A minibinder against a DUF4258 domain-containing protein

The target is a DUF4258 domain-containing protein from an Oligoflexia bacterium.

Target sequence: MTTFLKIRRDLRRGHFKLTIHARERMDDRSIFEGDIINVGLSCFDQFYSKKHESYNFTGYALDERVVTVACDYDNETLIITMFLEGD

Starting binder sequence: NSLSEADRALLETYLQAQRELAKMYAEGKISDEELDRNEMTPPKDMSELGMREFNRQLDEILEAAI

Modelled complex:
């Protein structure tokens, strides 16, 4: 299974860790772990960022905001940060 | 849960292609890189409900094939 598919599975299952920076970004934007799970469930775009060396996934928070979640993968999914549409 | 006719038509069209890709991948006929180039994401003109259903069915397809 590809790394993109492994991360998408982890996201929709809630099987991920968050960096301190990611938690701060969530607090600033009123994003909760349930919103990240919904991004995994509703994911409609994905790409690898060479600049940031991260796997990026775009989908919807539970309140329908469009969110991109940036992840690293090393046998587990680590959420590095996230952006709202228009950030 | 009420998918629109447009969402249902998109599901039928795009998931059939995903079933063939998943089968080829499970048989070792295409690489991880080749599978990733097809992205396996729902069309962007689908509703959020449709995107969730696309991803749910794709997960079932992949679990059955692998």
């Amino acid at each position: 299974m590809t790394t993109f598919l492994k991360i998408r599975r982890d996201l929709r299952r809630g099987h991920f860790k968050l960096t301190i920076h990611a938690r701060e970004r969530m607090d600033d934007r009123s994003i909760f772990e349930g919103d990240i799970i919904n991004v995994g469930l509703s994911c409609f775009d994905q790409f690898y960022s060479k600049k940031h060396e991260s796997y990026n996934f775009t989908g919807y928070a539970l309140d329908e905001r469009v969110v991109t979640v940036a992840c690293d993968y090393d046998n587990e999914t680590l959420i590095i940060t996230m952006f709202l549409e228009g950030d | 849960n009420s998918l629109s006719e447009a969402d249902r038509a998109l599901l039928e069209t795009y998931l059939q292609a995903q079933r063939e890709l998943a089968k080829m991948y499970a048989e070792g006929k295409i690489s991880d890189e080749e599978l990733d180039r097809n992205e396996m994401t729902p069309p962007k003109d689908m509703s959020e409900l449709g995107m969730r259903e696309f991803n749910r069915q794709l997960d079932e397809i992949l679990e059955a094939a692998i």

Every structure here is modeled, and every effect on binding is a prediction rather than a measurement.

Round 1 makes the replacements Leu35Phe and Thr41Asn in the starting binder, the first template. The variant is predicted to bind far more weakly. In the binder's second helix, Leu35 rests against target Thr2, whereas phenylalanine meets target Leu5. In the following loop, Thr41 lies against target Phe44, Asp45 and Gln46, but asparagine finds no lasting partner. Hydrogen bonds from binder Met40 and Asn55 to target Arg8 also disappear. A loosened loop is a plausible cause, although neither replacement is tested alone. The template stays.

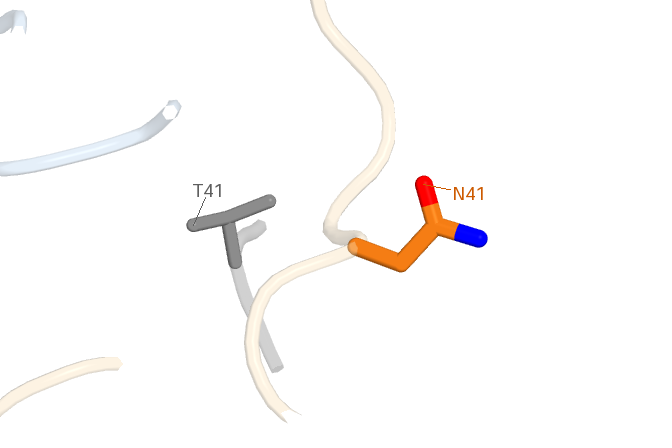
Thr41Asn, with the old binder laid onto the new pose and no target residue close enough to draw; close-ups show old side chains in gray, new ones in orange and target residues in blue. Only one of the repeated predictions is pictured each time, with dashes for its possible hydrogen bonds; the text counts only contacts that most of the models share.

Round 2 pairs Met40Asp with Leu62Met and is strongly disfavored by the calculation. In the template, the Met40 backbone hydrogen-bonds to target Arg8, and Leu62 in the third helix touches target Leu5. Aspartate might seem a natural partner for arginine, but a backbone bond does not mean that the side chain points the same way. The variant cannot be placed reliably on the target, so the cause remains open, and it is dropped.

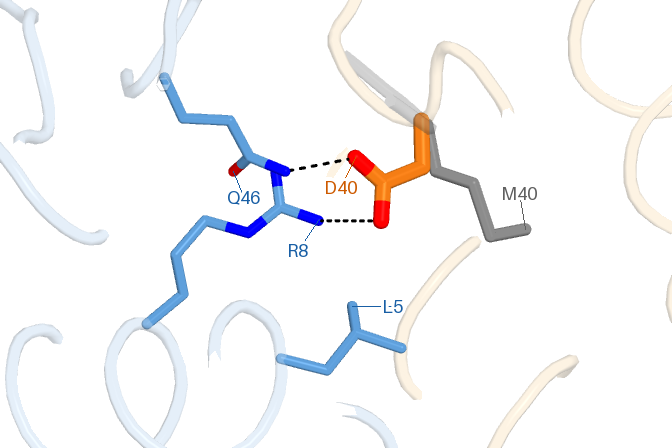
Met40Asp, shown with target Leu5, Arg8 and Gln46.

In round 3, Asp36Gln, Arg52Gln and Glu63Arg are predicted to impair binding severely. Binder Asp36 hydrogen-bonds to target Thr2 and touches Phe4, binder Arg52 lies along target Leu41 and Ser42, and binder Glu63 forms a salt bridge with target Arg13. Reversing that last charge could turn attraction into repulsion, but no dependable complex emerges to show it. None of the three is kept.

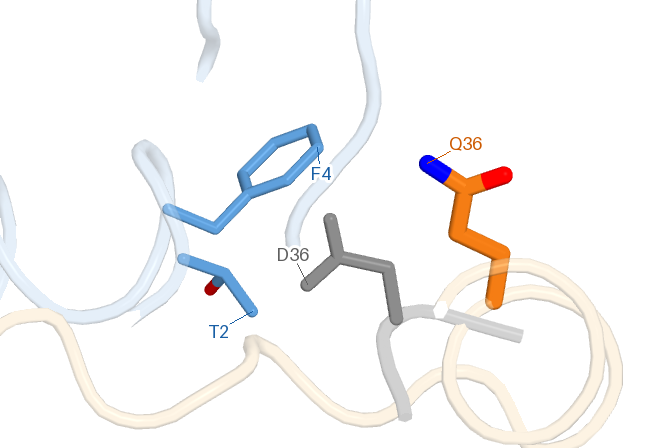
Asp36Gln beside target Thr2 and Phe4, with the variant laid onto the template's pose.

Round 4 introduces Pro42Phe and Arg52His, which are predicted to weaken binding greatly. Binder Pro42 sits against target Cys43 and Phe44, and its ring restricts the loop backbone. Phenylalanine lifts that restriction and adds bulk, while histidine may fit less well over target Leu41 and Ser42. Both explanations are conjecture, because the variant's position is uncertain. The template is unchanged.

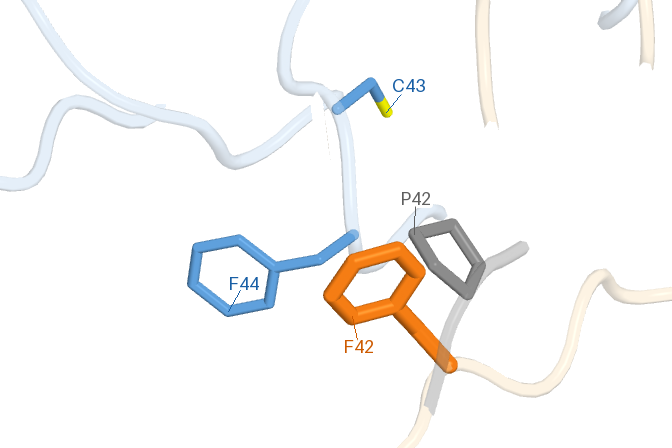
Pro42Phe beside target Cys43 and Phe44, with the variant laid onto the template's pose.

With Tyr25Phe and Glu39Lys, the round 5 variant is predicted to bind much more weakly. Tyr25, in the binder's first helix, hydrogen-bonds to the backbone of target Met1, and phenylalanine has no hydroxyl to offer. Binder Glu39, in the loop, has no consistent partner, though a positive charge there may be unwelcome near the target's arginines. No trustworthy arrangement is found to separate these effects, and the pair is discarded.

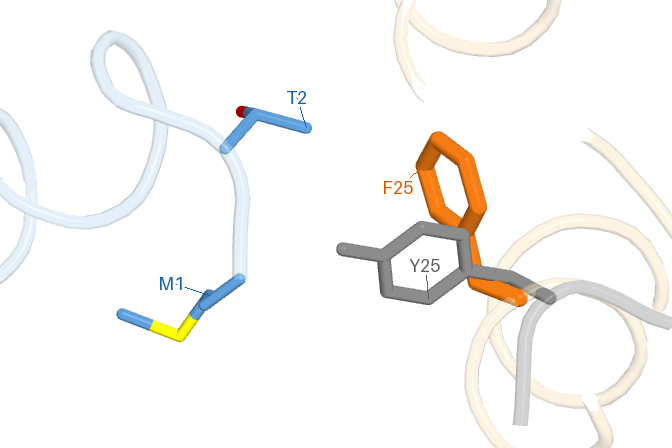
Tyr25Phe near target Met1 and Thr2, with the variant laid onto the template's pose.

Round 6 combines Asp32Glu and Leu62Gln, and the calculation disfavors it heavily. Asp32, in the binder's second helix, leans on target Thr2, and glutamate keeps its charge on a longer arm. Glutamine puts a polar amide where leucine met target Leu5, perhaps spoiling a hydrophobic contact. The new contacts cannot be established, and the starting binder remains the template.

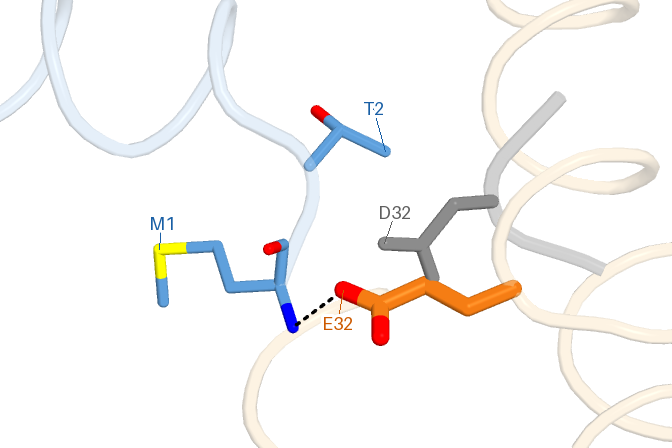
Asp32Glu, shown with target Met1 and Thr2.

Round 7 brings Leu35Val, Thr41Trp and Met51Trp, which together are predicted to strengthen binding greatly. Binder Trp41 keeps threonine's contacts with target Phe44, Asp45 and Gln46 and adds Cys43. In the third helix, Trp51 covers target Ser42 as well as the Phe44 that methionine touched, while the shorter Val35 only grazes target Thr2. Binder Asn38 gains hydrogen bonds to target Asp45 and the Gln46 backbone, and the backbone of binder Asp36 also bonds to Gln46. In exchange, binder Met40 loses its hydrogen bond and Pro42 its packing. The two broad indole rings probably bury the surface around target Phe44 more fully, but no single replacement can be credited. This variant becomes the template.

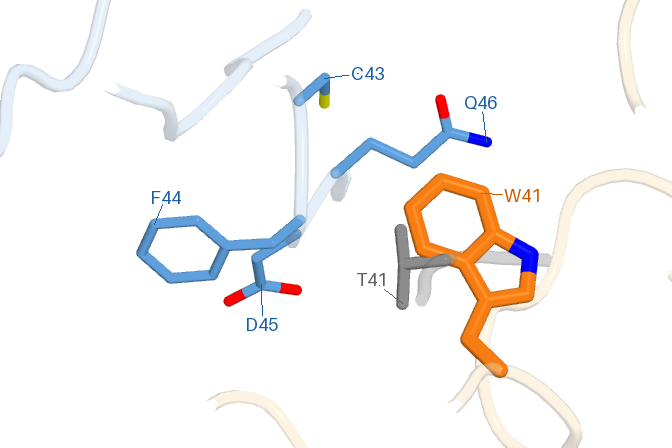
Thr41Trp with target Cys43, Phe44, Asp45 and Gln46, the old binder laid onto the new pose.

Round 8 applies Tyr25Gln, Glu48Asp and Leu62Tyr to the new template and is predicted to impair binding sharply. Binder Tyr25 and Leu62 now make only glancing contacts, but Glu48, in the third helix, hydrogen-bonds to target Asn38 and rests on target Tyr60. Aspartate may be too short for that role, and it retains the negative charge that lies near target Glu64. The model settles on no convincing complex, and the replacements are dropped.

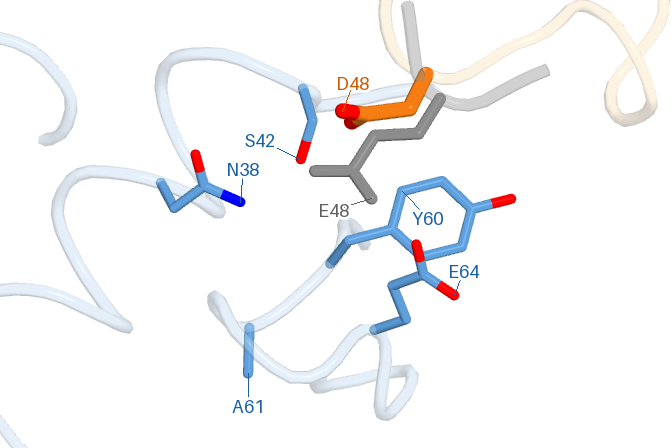
Glu48Asp, shown with target Asn38, Ser42, Tyr60, Ala61 and Glu64.

In round 9, Asp32Glu, Val35Leu and Ile66Gln give a variant predicted to bind far more weakly. Binder Glu32 adds a hydrogen bond to the backbone of target Thr2, while the restored Leu35, like valine, hardly reaches that residue. At the binder's end, Gln66 keeps isoleucine's contact with target Met1 and bonds to its backbone. Despite these and other gains, binder Asp36 loses its bonds to target Thr2 and Gln46, and binder Asn38 loses its bond to target Asp45. The new hydrogen bonds apparently do not repay the old ones, and the template stands.

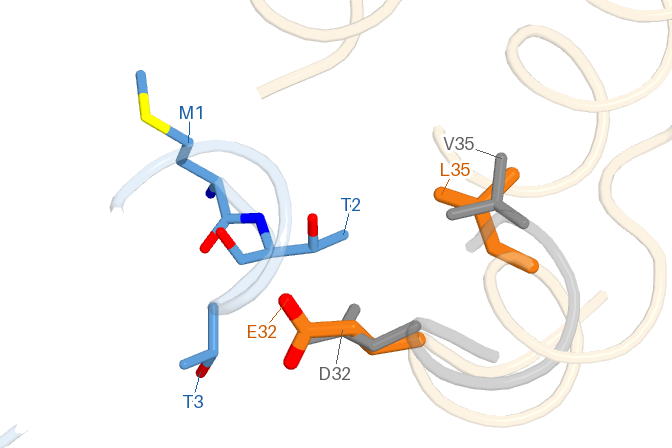
Asp32Glu and Val35Leu, shown with target Met1, Thr2 and Thr3.

Round 10 tests Asn38Gln, Asn55Phe and Asp59Phe, a set strongly disfavored by the calculation. All three original residues make polar links: binder Asn38 to target Asp45 and Gln46, Asn55 to the backbone of target Cys43, and Asp59, through salt bridges, to target Arg8 and Arg12. Phenylalanine side chains can make neither kind of link, which may explain why no reliable complex forms in the model. The set is not retained.

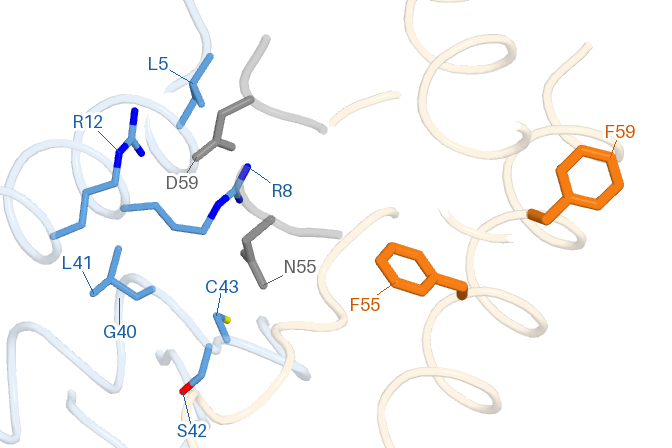
Asn55Phe and Asp59Phe near target Leu5, Arg8, Arg12, Leu41 and Cys43, with the variant laid onto the template's pose.

Round 11 makes Glu48Arg and Leu58Tyr, which are predicted to weaken binding substantially. The local contacts do not explain this. Binder Arg48 gives up the bond to target Asn38 but stays on Tyr60 and turns a like-charge encounter with target Glu64 into a salt bridge. Binder Tyr58 meets target Leu5, where leucine only brushed target Arg8. The cost may lie farther away, since binder Asp36 and Asn38 lose their hydrogen bonds to the target's Asp45–Gln46 segment. The template is kept.

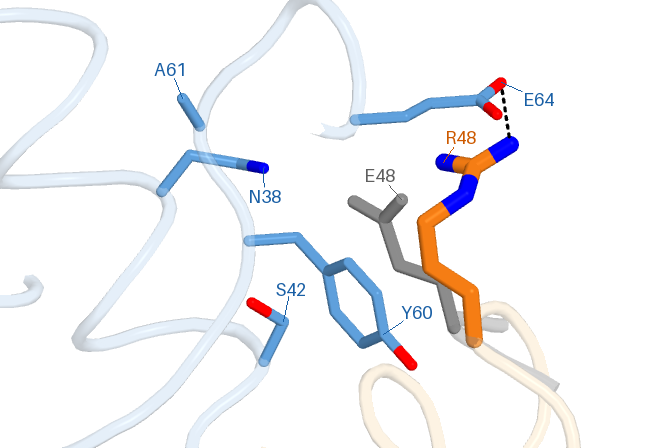
Glu48Arg, shown with target Asn38, Ser42, Tyr60, Ala61 and Glu64.

Glu48Pro, Trp51Arg and Ile66Gln, in round 12, are predicted to impair binding severely. Arginine removes the indole that covers target Ser42 and Phe44, proline cannot reproduce glutamate's side-chain hydrogen bonding and may disturb the third helix, and glutamine makes the partner of target Met1 polar. Without a credible bound structure, their shares are unknown. All three are set aside.

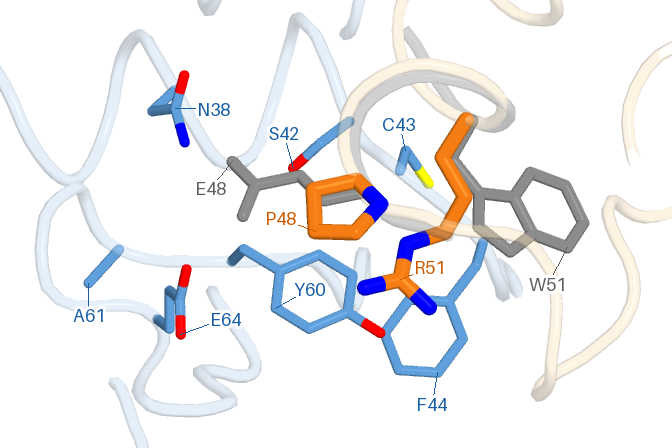
Trp51Arg and Glu48Pro near target Asn38, Ser42, Phe44, Tyr60 and Glu64, with the variant laid onto the template's pose.

Round 13 pairs Val35Tyr with Arg52Leu, and the variant is predicted to bind more tightly. Where valine scarcely reached target Thr2, Tyr35 lies against both Thr2 and Leu5. Binder Leu52 gives up arginine's hydrogen bond to target Asn38 but still covers target Leu41 and Ser42. Binder Tyr25 also settles against target Met1 and Thr2, bonding to the latter's backbone. The hydrogen bonds from binder Asp36 and Asn38 to target Asp45 and Gln46 are lost, as in round 11, so they are evidently dispensable here. Better packing around the target's amino terminus may compensate. Both replacements enter the template.

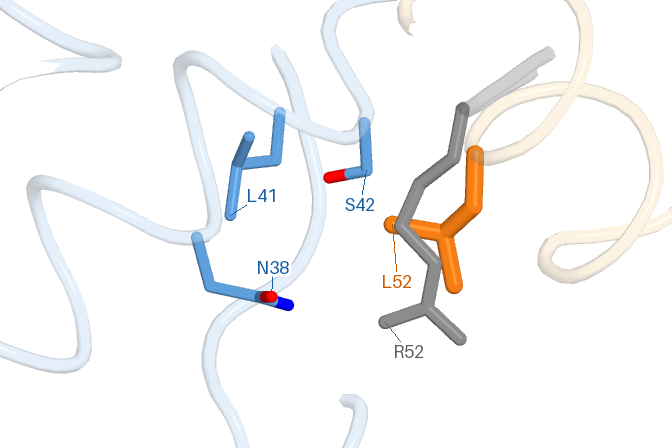
Arg52Leu, shown with target Asn38, Leu41 and Ser42.

Round 14 introduces Asp36Leu, Leu58Tyr and Asp59Glu and is heavily disfavored by the calculation. A leucine side chain cannot take over the hydrogen bond from binder Asp36 to target Thr2. Glutamate may misalign the salt bridge to target Arg12, and tyrosine adds bulk where binder Leu58 just brushes target Arg8. These remain inferences, since the variant has no well-defined placement. The template does not change.

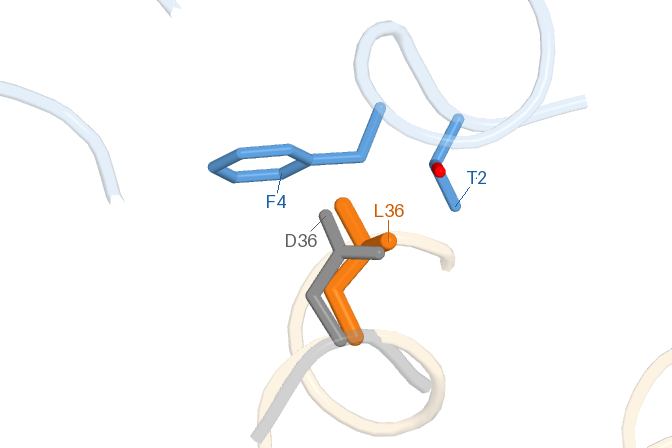
Asp36Leu beside target Thr2 and Phe4, with the variant laid onto the template's pose.

In round 15, Asp36Ser, Glu39Ala and Asn55Arg are predicted to weaken binding greatly. Binder Glu39 now forms a salt bridge with target Arg8, which alanine cannot make. Serine offers less reach toward target Thr2 and Phe4, and arginine may crowd the spot where the compact Asn55 bonds to the backbone of target Cys43. The modeled complex is too uncertain to confirm any of this, and the variant is discarded.

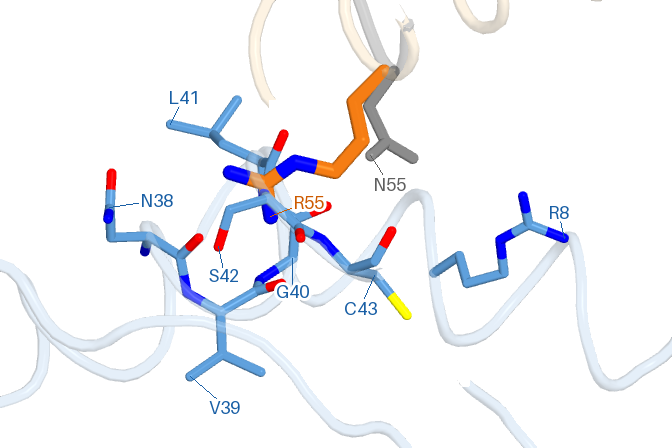
Asn55Arg near target Arg8 and the stretch from Asn38 to Cys43, with the variant laid onto the template's pose.

Round 16 combines Leu58Met, Asp59Leu and Ile66Lys, yielding a design predicted to bind much more weakly. Methionine, like leucine, only skims target Arg8. Binder Leu59 loses the salt bridge and most of the contact with target Arg12, and Lys66 no longer holds target Met1. Binder Tyr25 and Asp36 also lose packing against target Thr2 and Phe4, respectively. These accumulated losses probably account for the result, and the template stays.

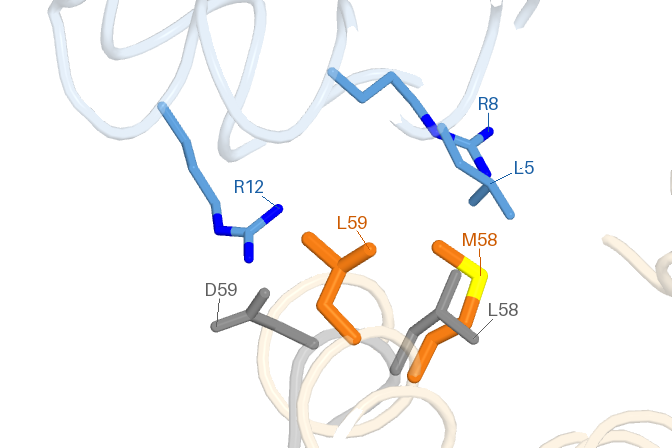
Asp59Leu and Leu58Met, shown with target Leu5, Arg8 and Arg12.

Round 17 makes Glu48Trp, Leu52Phe and Glu63Gln, which are predicted to impair binding. Binder Trp48 stays on target Tyr60 and removes the like charge near target Glu64. However, Phe52 keeps target Leu41 while losing Ser42, and the neutral Gln63 trades a salt bridge for a faint touch on target Arg13. Relief of the repulsion seems insufficient to offset these losses, and the variant is not adopted.

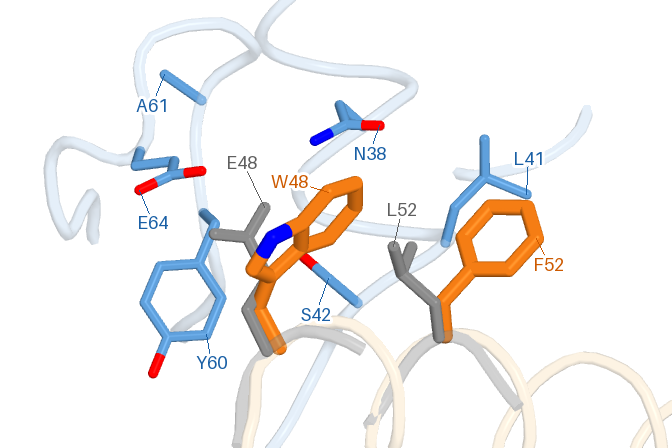
Glu48Trp and Leu52Phe, shown with target Asn38, Leu41, Ser42, Tyr60 and Glu64.

The best design overall is the round 13 template, which is predicted to bind far more tightly than the starting binder and has a confidently modeled interface. It differs from the start by Leu35Tyr, Thr41Trp, Met51Trp and Arg52Leu.

Final binder sequence: NSLSEADRALLETYLQAQRELAKMYAEGKISDEEYDRNEMWPPKDMSELGWLEFNRQLDEILEAAI

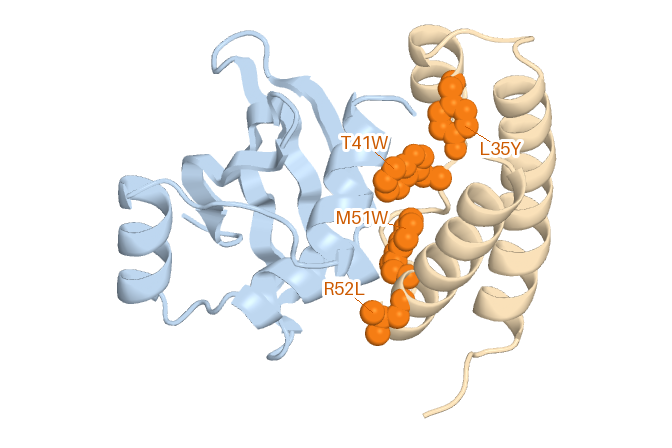
The whole final complex, with the target in pale blue, the binder in pale orange and the side chains that differ from the start as orange spheres.

The predictions favor a binder that covers two patches of this target. Over the target stretch from Leu41 to Gln46, they favor large aromatic side chains at binder positions 41 and 51 and a leucine at 52, alongside a compact asparagine at 55 that bonds to the target backbone and a lysine at 44 that pairs with target Asp45. At the target's amino terminus, they favor tyrosines at binder positions 25 and 35, aspartates at 32 and 36 against target Thr2, and a hydrophobic residue at 66. Acidic side chains at binder positions 39, 59 and 63 complete the interface by pairing with target Arg8, Arg12 and Arg13, respectively.

The calculation disfavors variants that neutralize or reverse those acids, put bulky residues at binder position 55, replace Asp36, or place asparagine at 41 or arginine at 51. Binder Glu48 lies near a like charge, yet no variant that replaces it is favored. Because every round changes several residues, these preferences apply most securely to the combinations tried, and they suggest judging any new hydrogen bond or salt bridge by what happens across the rest of the interface.